Scientist: The target is a DUF2795 domain-containing protein from an Armatimonadota bacterium, possibly just one domain of it: MGGGFGAFLAHSNIVNFIKDVDFPCSKQDLINHAEDHNAPQKIIEALEKLPDKEYTSIADVTENMVKSKV

The starting antibody Fv, with its heavy chain (HC) and light chain (LC) each numbered sequentially, is: VH: EVQLVESGGGLVQPGGSLRLSCAASGFTISSYFIHWVRQAPGKGLEWVAYIIPAADLTYYADSVKGRFTISADTSKNTAYLQMNSLRAEDTAVYYCARSSEESGGFALAYWGQGTLVTVSS VL: DIQMTQSPSSLSASVGDRVTITCRASQSINNLLAWYQQKPGKAPKLLIYSATSLQSGVPSRFSGSRSGTDFTLTISSLQPEDFATYYCQQILIFPYTFGQGTKVEIK

The two are predicted to dock like this:
Amino acid sequence: MGGGFGAFLAHSNIVNFIKDVDFPCSKQDLINHAEDHNAPQKIIEALEKLPDKEYTSIADVTENMVKSKV
Amino acid sequence: EVQLVESGGGLVQPGGSLRLSCAASGFTISSYFIHWVRQAPGKGLEWVAYIIPAADLTYYADSVKGRFTISADTSKNTAYLQMNSLRAEDTAVYYCARSSEESGGFALAYWGQGTLVTVSS
Amino acid sequence: DIQMTQSPSSLSASVGDRVTITCRASQSINNLLAWYQQKPGKAPKLLIYSATSLQSGVPSRFSGSRSGTDFTLTISSLQPEDFATYYCQQILIFPYTFGQGTKVEIK
Repeated sequence: MGGGFGAFLAHSNIVNFIKDVDFPCSKQDLINHAEDHNAPQKIIEALEKLPDKEYTSIADVTENMVKSKV
Repeated sequence: EVQLVESGGGLVQPGGSLRLSCAASGFTISSYFIHWVRQAPGKGLEWVAYIIPAADLTYYADSVKGRFTISADTSKNTAYLQMNSLRAEDTAVYYCARSSEESGGFALAYWGQGTLVTVSS
Repeated sequence: DIQMTQSPSSLSASVGDRVTITCRASQSINNLLAWYQQKPGKAPKLLIYSATSLQSGVPSRFSGSRSGTDFTLTISSLQPEDFATYYCQQILIFPYTFGQGTKVEIK
């Protein structure tokens, strides 16, 4: 057993595919950006679980992934 | 006891290649994130790369992308940094380090002693 | 990339002094900040993770705080073994950038 996996790994992996998106943006903007960068379907499915709101930064996305148990 | 030991540093000419090793003991590298961080003489710390061995995922700083490759051999409990097309500005002490969830995810709780790479004519 | 601006670059202090080092992130990083201590010829040592959490084995004279994107490391009463260089690091997203360091020297 060790650290470094689970929710933290999942969130880190997701945000890596949206690193360069222009903020502010919508959830659909995040999804479109990830698709343009060849994100696997698992990543797209995870982004789809985010709330529909305006996102202002990677920090904001990360915080909402925690709240939404993505 | 958690330990990380770097090896493979040395003197190399510009354009040359070098492979660094990070041998881990006291834990299984597949369960953790392994980072490389470098420090040029008299300068600050610079994050270089990390690998998530369980997921076979690698990420790099822009300054080394395309020239350096991080990898892991879980059967040897060892991570590697293959450095190609070396430049004078790559001269540094190279540390490997382990992050963990216990230390806030990517906070680097364990470090090796470092190995010196000198790129000079 | 997220830039970490550390100040001061160096300071001189006496044993027993209260020392404050600051680090500013160029954008929000939540509480995802770590502080490290490094002595000459040695690897860095983790002091604080998640902005305020003290790493196991680190003396309680070290503390961290956050106000927005401004982060502070405080040494409440400087000891002889605390003369070192200190680095902050953002740990939100790669590249996991460090501040340029603050050298704490004996006065």

Where does it sit?

Colleague: The HC loops meet the target's N-terminal stretch, from Gly4 to Asn16. The LC covers target Val15, Asn16 and Lys19, plus a helical patch at Ile58, Ala59 and Thr62. All the structures and binding changes here come from computer prediction, with no laboratory measurement.

Scientist: What happens with HC E101R and LC I93F?

Colleague: That mutant is predicted to bind far worse than the start, which remains the incumbent. HC Glu101 lies against target Gly4, and LC Ile93 against target Val15 and Lys19. Reversed charge or a bulky ring could disturb that fit, but the mutant has no reliable pose to inspect.

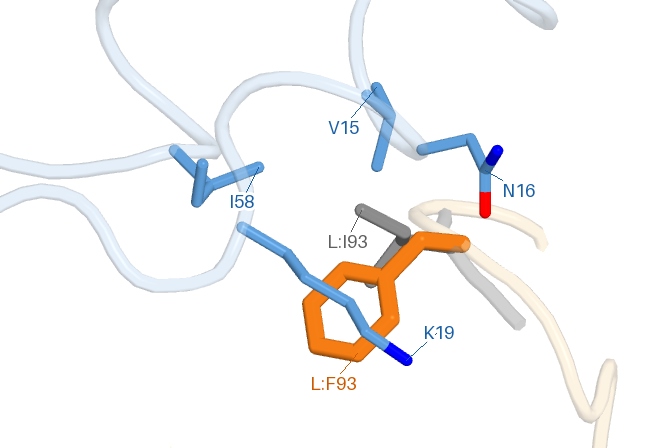
LC I93F beside target Val15, Asn16, Lys19 and Ile58, with the old side chain gray, the new one orange and the target's residues blue. Only one of the repeated predictions is pictured each time, with dashes for its possible hydrogen bonds; only those that persist from model to model count as bonds in the text.

Scientist: And HC Y32S with HC I52L?

Colleague: This one is predicted to bind better and becomes the incumbent. In CDR-H1, Tyr32 only grazes target Phe5, and serine makes no lasting contact. In CDR-H2, leucine reaches target Phe8, whereas Ile52 has no stable partner. The pose shifts: HC Phe33 trades target Leu9 for Ala7 and Asn13, HC Tyr50 hydrogen-bonds to Asn13, and HC Phe106 leaves target Phe8. Leucine's branching may suit this hydrophobic spot, though either substitution could be responsible.

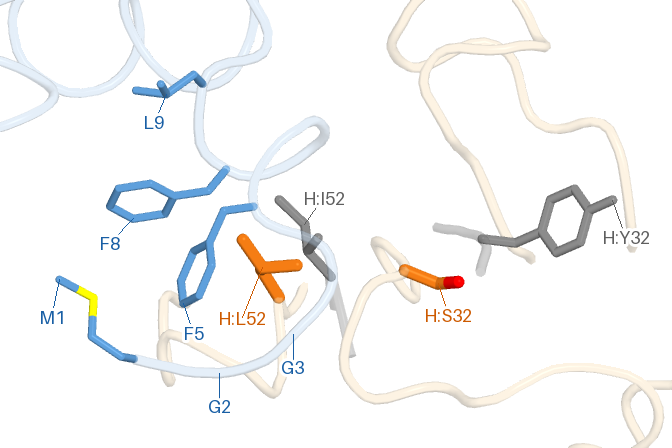
HC I52L and Y32S near target Phe5, Phe8 and Leu9.

Scientist: What about HC S31D and HC F33A?

Colleague: Expect a much weaker binder, so both are dropped. HC Ser31 brushes target Ala7, and aspartate merely brushes Phe8. Alanine loses the packing of HC Phe33 on target Ala7 and Asn13. The pose moves, and despite some new contacts, HC Tyr50 loses its hydrogen bond to target Asn16. The ring probably helps seat the helix.

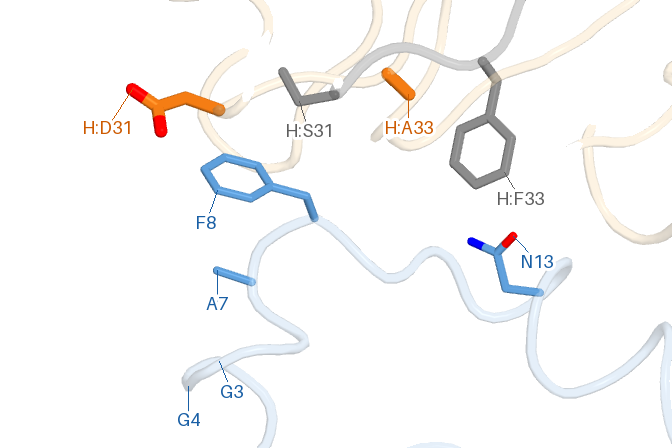
HC F33A and S31D near target Ala7, Phe8 and Asn13.

Scientist: How does HC Y59R with LC S28V fare?

Colleague: It is predicted to bind far worse, and the incumbent stands. HC Tyr59 rests on target Asn16, while LC Ser28 skims target Ala59. The mutant's placement is uncertain, but a flexible, charged arginine may be a poor replacement for a flat ring.

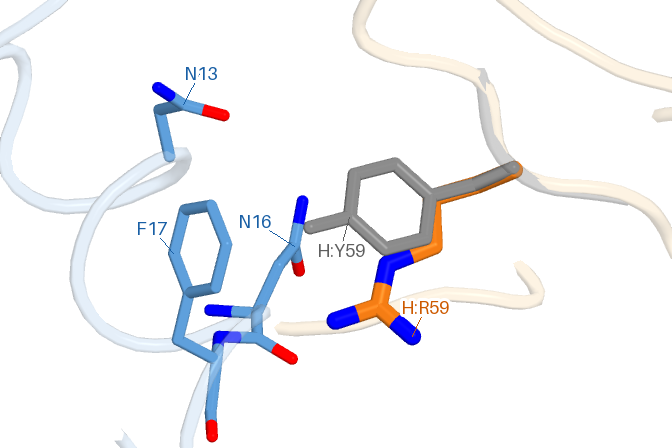
HC Y59R laid onto the earlier design's pose, near target Asn13, Asn16 and Phe17.

Scientist: Suppose we take HC S31G and LC Y96H.

Colleague: Then the expected result is a far weaker binder, and neither is kept. HC Ser31 has little contact, but LC Tyr96 in CDR-L3 hydrogen-bonds to target Asn16. The shorter histidine might not reach, and glycine might loosen CDR-H1, though no dependable pose confirms either idea.

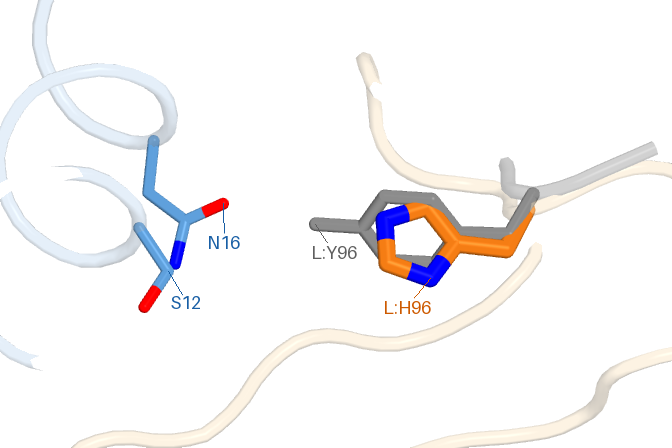
LC Y96H near target Ser12 and Asn16.

Scientist: What do HC F106Q and LC F94Y do?

Colleague: Together they give a mutant that is predicted to bind better, and it takes over as incumbent. In CDR-H3, Phe106 packs against target Ser12 and Asn13. Glutamine keeps the Ser12 packing and adds a hydrogen bond there, so an amide plausibly suits that hydroxyl. LC Tyr94 preserves phenylalanine's packing on target Asn16 and Lys19 and its backbone hydrogen bond to Lys19. HC Phe33 gains target Ala10, while the hydrogen bonds from HC Tyr50 to target Asn13 and LC Tyr96 to target Asn16 disappear. The credit belongs to the pair.

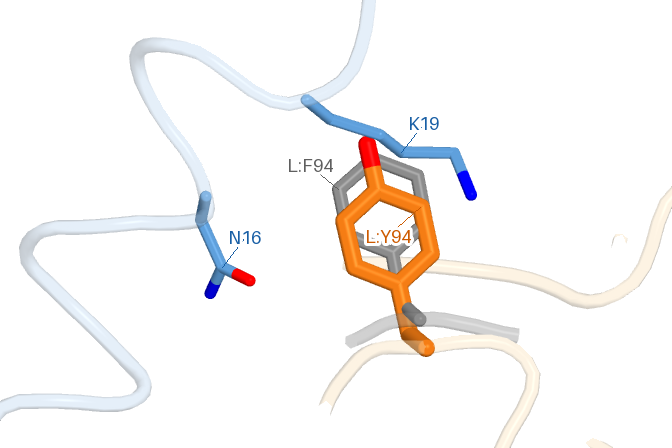
LC F94Y beside target Asn16 and Lys19.

Scientist: And HC E101R with LC Y94F?

Colleague: This mutant is predicted to bind far worse, leaving the incumbent in place. HC Glu101 now only grazes target Ala10, while LC Tyr94 lies on target Asn16 and Lys19. No clear pose emerges. Arginine at HC 101 has now appeared in two poor mutants, though never alone.

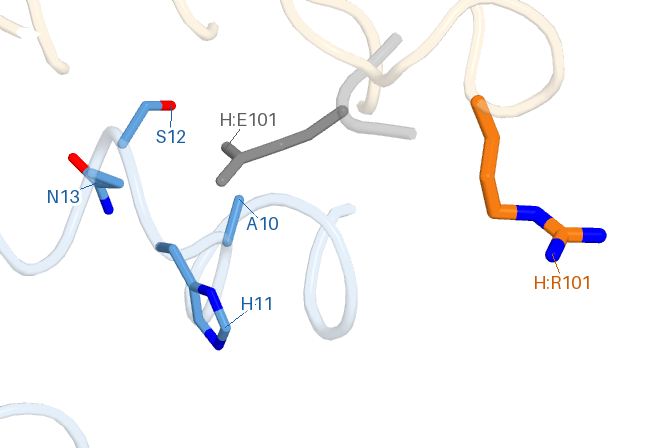
HC E101R laid onto the earlier design's pose, near target Ala10, His11, Ser12 and Asn13.

Scientist: How about HC Y50T and LC I29Y?

Colleague: A much weaker binder is expected, so we keep the incumbent. Threonine, probably too short, loses the hydrogen bond from HC Tyr50 to target Asn16. LC Ile29 skims target Ala59, and tyrosine only skims Ala59 and Thr62. Its neighbor LC Asn30 loses both packing and a backbone hydrogen bond at target Ala59, perhaps because the larger ring distorts CDR-L1. New contacts with target Ser12 and Val15 apparently don't compensate.

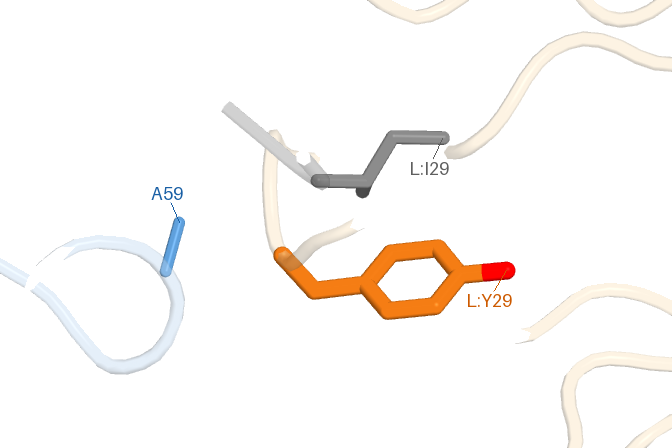
LC I29Y near target Ala59.

Scientist: What comes of HC L57I with LC Y94F?

Colleague: It is predicted to bind far worse and is set aside. HC Leu57 packs on target Phe17, whereas isoleucine meets Phe8. LC Phe94 makes backbone hydrogen bonds to target Asn16 and Lys19 but stops packing on Lys19. The salt bridge from LC Asp1 to that lysine goes too, and HC Tyr50 switches from target Asn16 to Asn13. Small chemical changes seem enough to loosen the hold on Lys19.

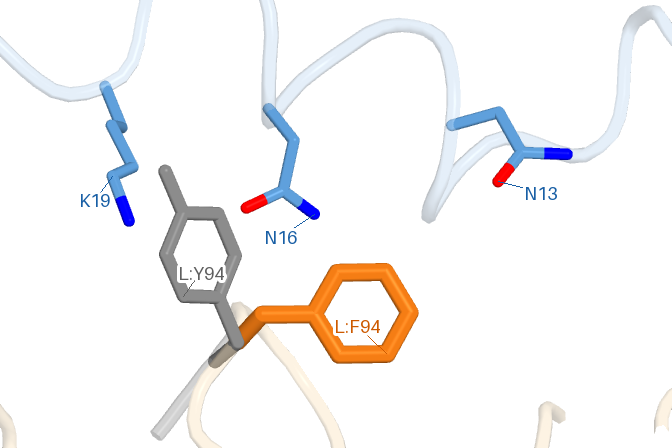
LC Y94F near target Asn13, Asn16 and Lys19.

Scientist: And HC L52M with HC A55R?

Colleague: The pair is expected to make a far weaker binder, so the incumbent stays. In CDR-H2, Leu52 now packs on target Ala7, and Ala55 on target Phe8. A long, charged arginine could crowd that nonpolar patch, and methionine could fit less snugly, but the modelled pose is too uncertain to tell.

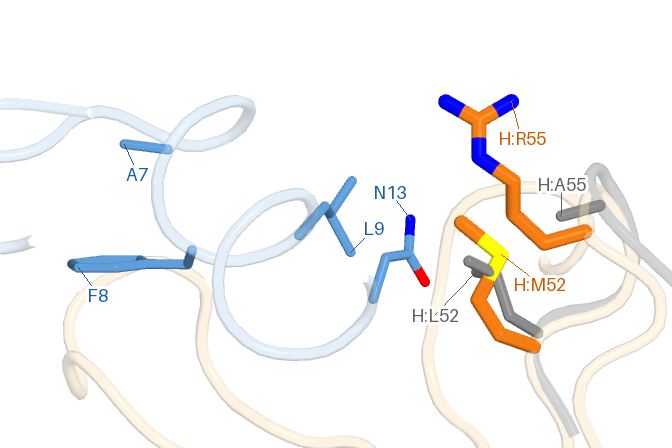
HC L52M and A55R near target Ala7, Phe8, Leu9 and Asn13.

Scientist: What about HC S30G with LC Y94F?

Colleague: That mutant is predicted to bind far worse and isn't adopted. Neither serine nor glycine at HC 30 holds a target contact. LC Phe94 leaves target Lys19 and packs on Ser12 and Asn16. As the pose shifts, HC Tyr50 again swaps target Asn16 for Asn13, and HC Leu52 and Ala55 lose their packing. All three mutants with Y94F fare badly, which suggests tyrosine matters in this incumbent, although the contacts show no partner for its hydroxyl.

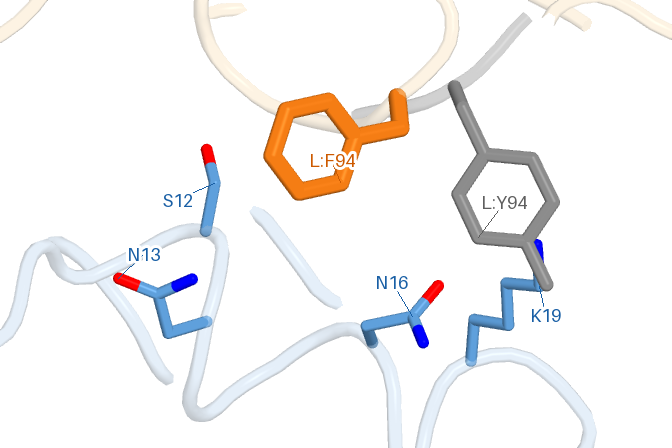
LC Y94F near target Ser12, Asn13, Asn16 and Lys19.

Scientist: How do HC S31E and LC S28Y turn out?

Colleague: They are expected to give a much weaker binder, and both are discarded. HC Ser31 lightly touches target Gly3, Gly4 and Ala7, as LC Ser28 does target Ala59. Larger side chains might crowd these edges, but the mutant can't be placed reliably, and size wouldn't explain the earlier result with glycine at HC 31.

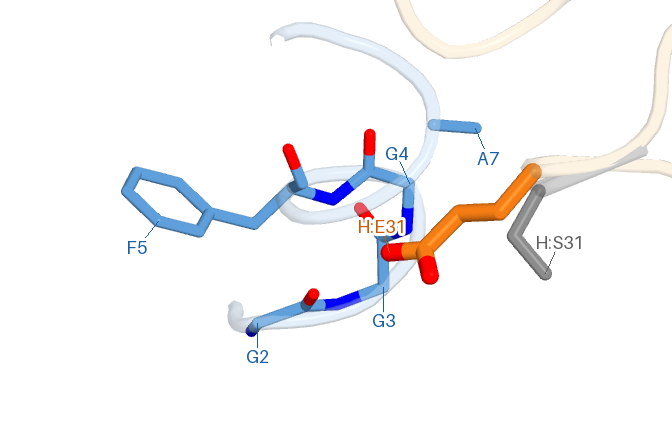
HC S31E laid onto the earlier design's pose, near target Gly3, Gly4, Phe5 and Ala7.

Scientist: And HC E101Y with LC I93P?

Colleague: This mutant is predicted to bind far worse, so nothing changes. HC Glu101 has just its faint contact with target Ala10, but LC Ile93 packs on target Val15, Lys19 and Ile58. Proline could sacrifice that packing and bend CDR-L3, though there is no trustworthy pose to check.

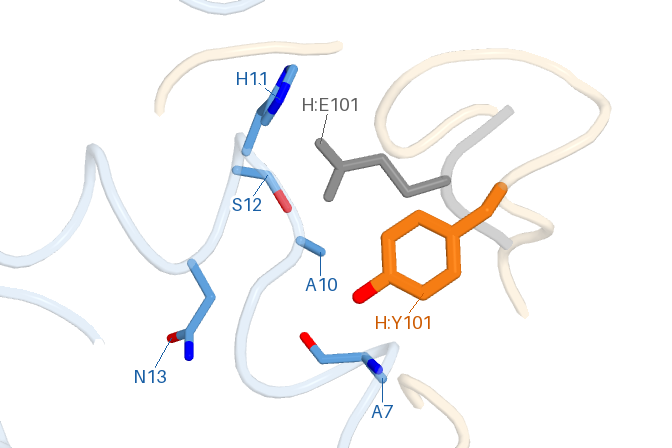
HC E101Y laid onto the earlier design's pose, near target Ala7, Ala10, His11 and Ser12.

Scientist: What happens with HC L57R and LC Y94I?

Colleague: The prediction is a far weaker binder, and the incumbent holds. These substitutions replace the leucine on target Phe17 with a charged group and remove the ring on target Asn16 and Lys19. Either could be costly, and the mutant's docking is unresolved.

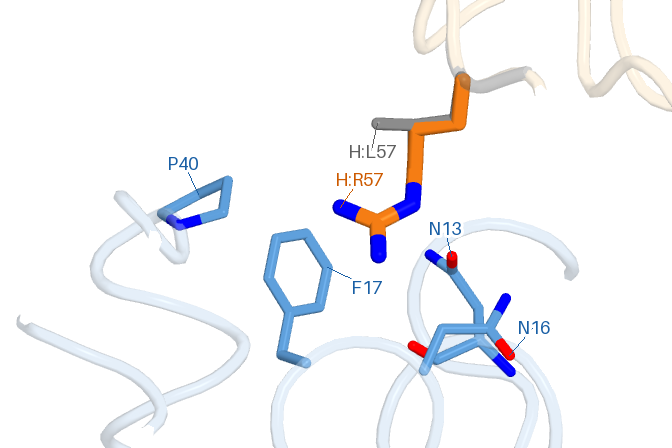
HC L57R laid onto the earlier design's pose, near target Asn13, Asn16 and Phe17.

Scientist: And HC Q106H with LC I29V?

Colleague: It is predicted to bind far worse and isn't kept. HC Gln106 packs on and hydrogen-bonds to target Ser12, while LC Ile29 only grazes target Ala59. Histidine's rigid ring may not reproduce the amide's geometry, but without a credible pose, valine can't be cleared.

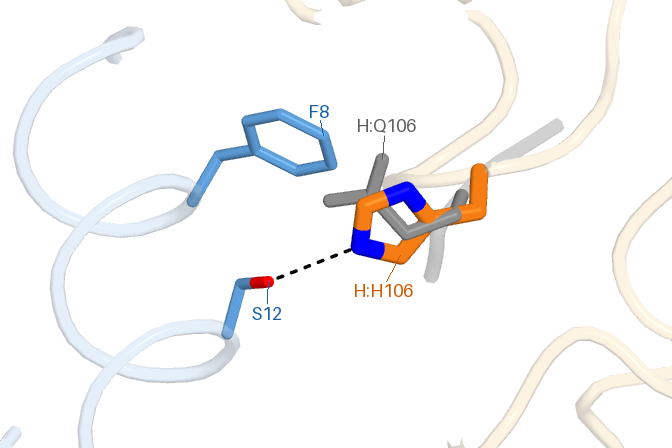
HC Q106H near target Phe8 and Ser12.

Scientist: Which design is best overall?

Colleague: The one carrying HC Y32S, I52L and F106Q with LC F94Y. It is predicted to bind far better than the start, with a confidently modelled interface: VH: EVQLVESGGGLVQPGGSLRLSCAASGFTISSSFIHWVRQAPGKGLEWVAYILPAADLTYYADSVKGRFTISADTSKNTAYLQMNSLRAEDTAVYYCARSSEESGGQALAYWGQGTLVTVSS VL: DIQMTQSPSSLSASVGDRVTITCRASQSINNLLAWYQQKPGKAPKLLIYSATSLQSGVPSRFSGSRSGTDFTLTISSLQPEDFATYYCQQILIYPYTFGQGTKVEIK

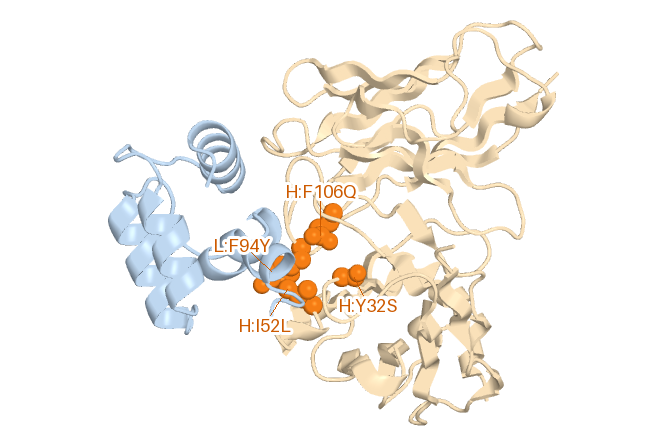
The whole final complex, with the target pale blue, the binder pale orange and side chains that differ from the start as orange spheres.

Scientist: So what does this target want from a binder?

Colleague: The predictions favor nonpolar side chains against its Ala7, Phe8, Ala10 and Phe17, supplied by HC Phe33, Leu52, Ala55 and Leu57. They favor an amide, HC Gln106, at target Ser12, and tyrosines around target Asn16: HC Tyr50 for a hydrogen bond, and HC Tyr59 and LC Tyr94 for packing. Target Lys19 is held by LC Tyr94, Ile93 and the acidic Asp1. Aliphatic LC Leu92 and Ile93 cover the patch around target Val15, Ile58 and Thr62, while LC Asn30 hydrogen-bonds to the backbone of target Ala59.

Since every substitution comes paired, individual preferences remain inferences. With that caution, the predictions argue against arginine at HC 55, 57, 59 or 101, against stripping the rings from HC 33 and 50, against added bulk in CDR-L1, and against replacing LC Ile93 or Tyr94, even with similar residues.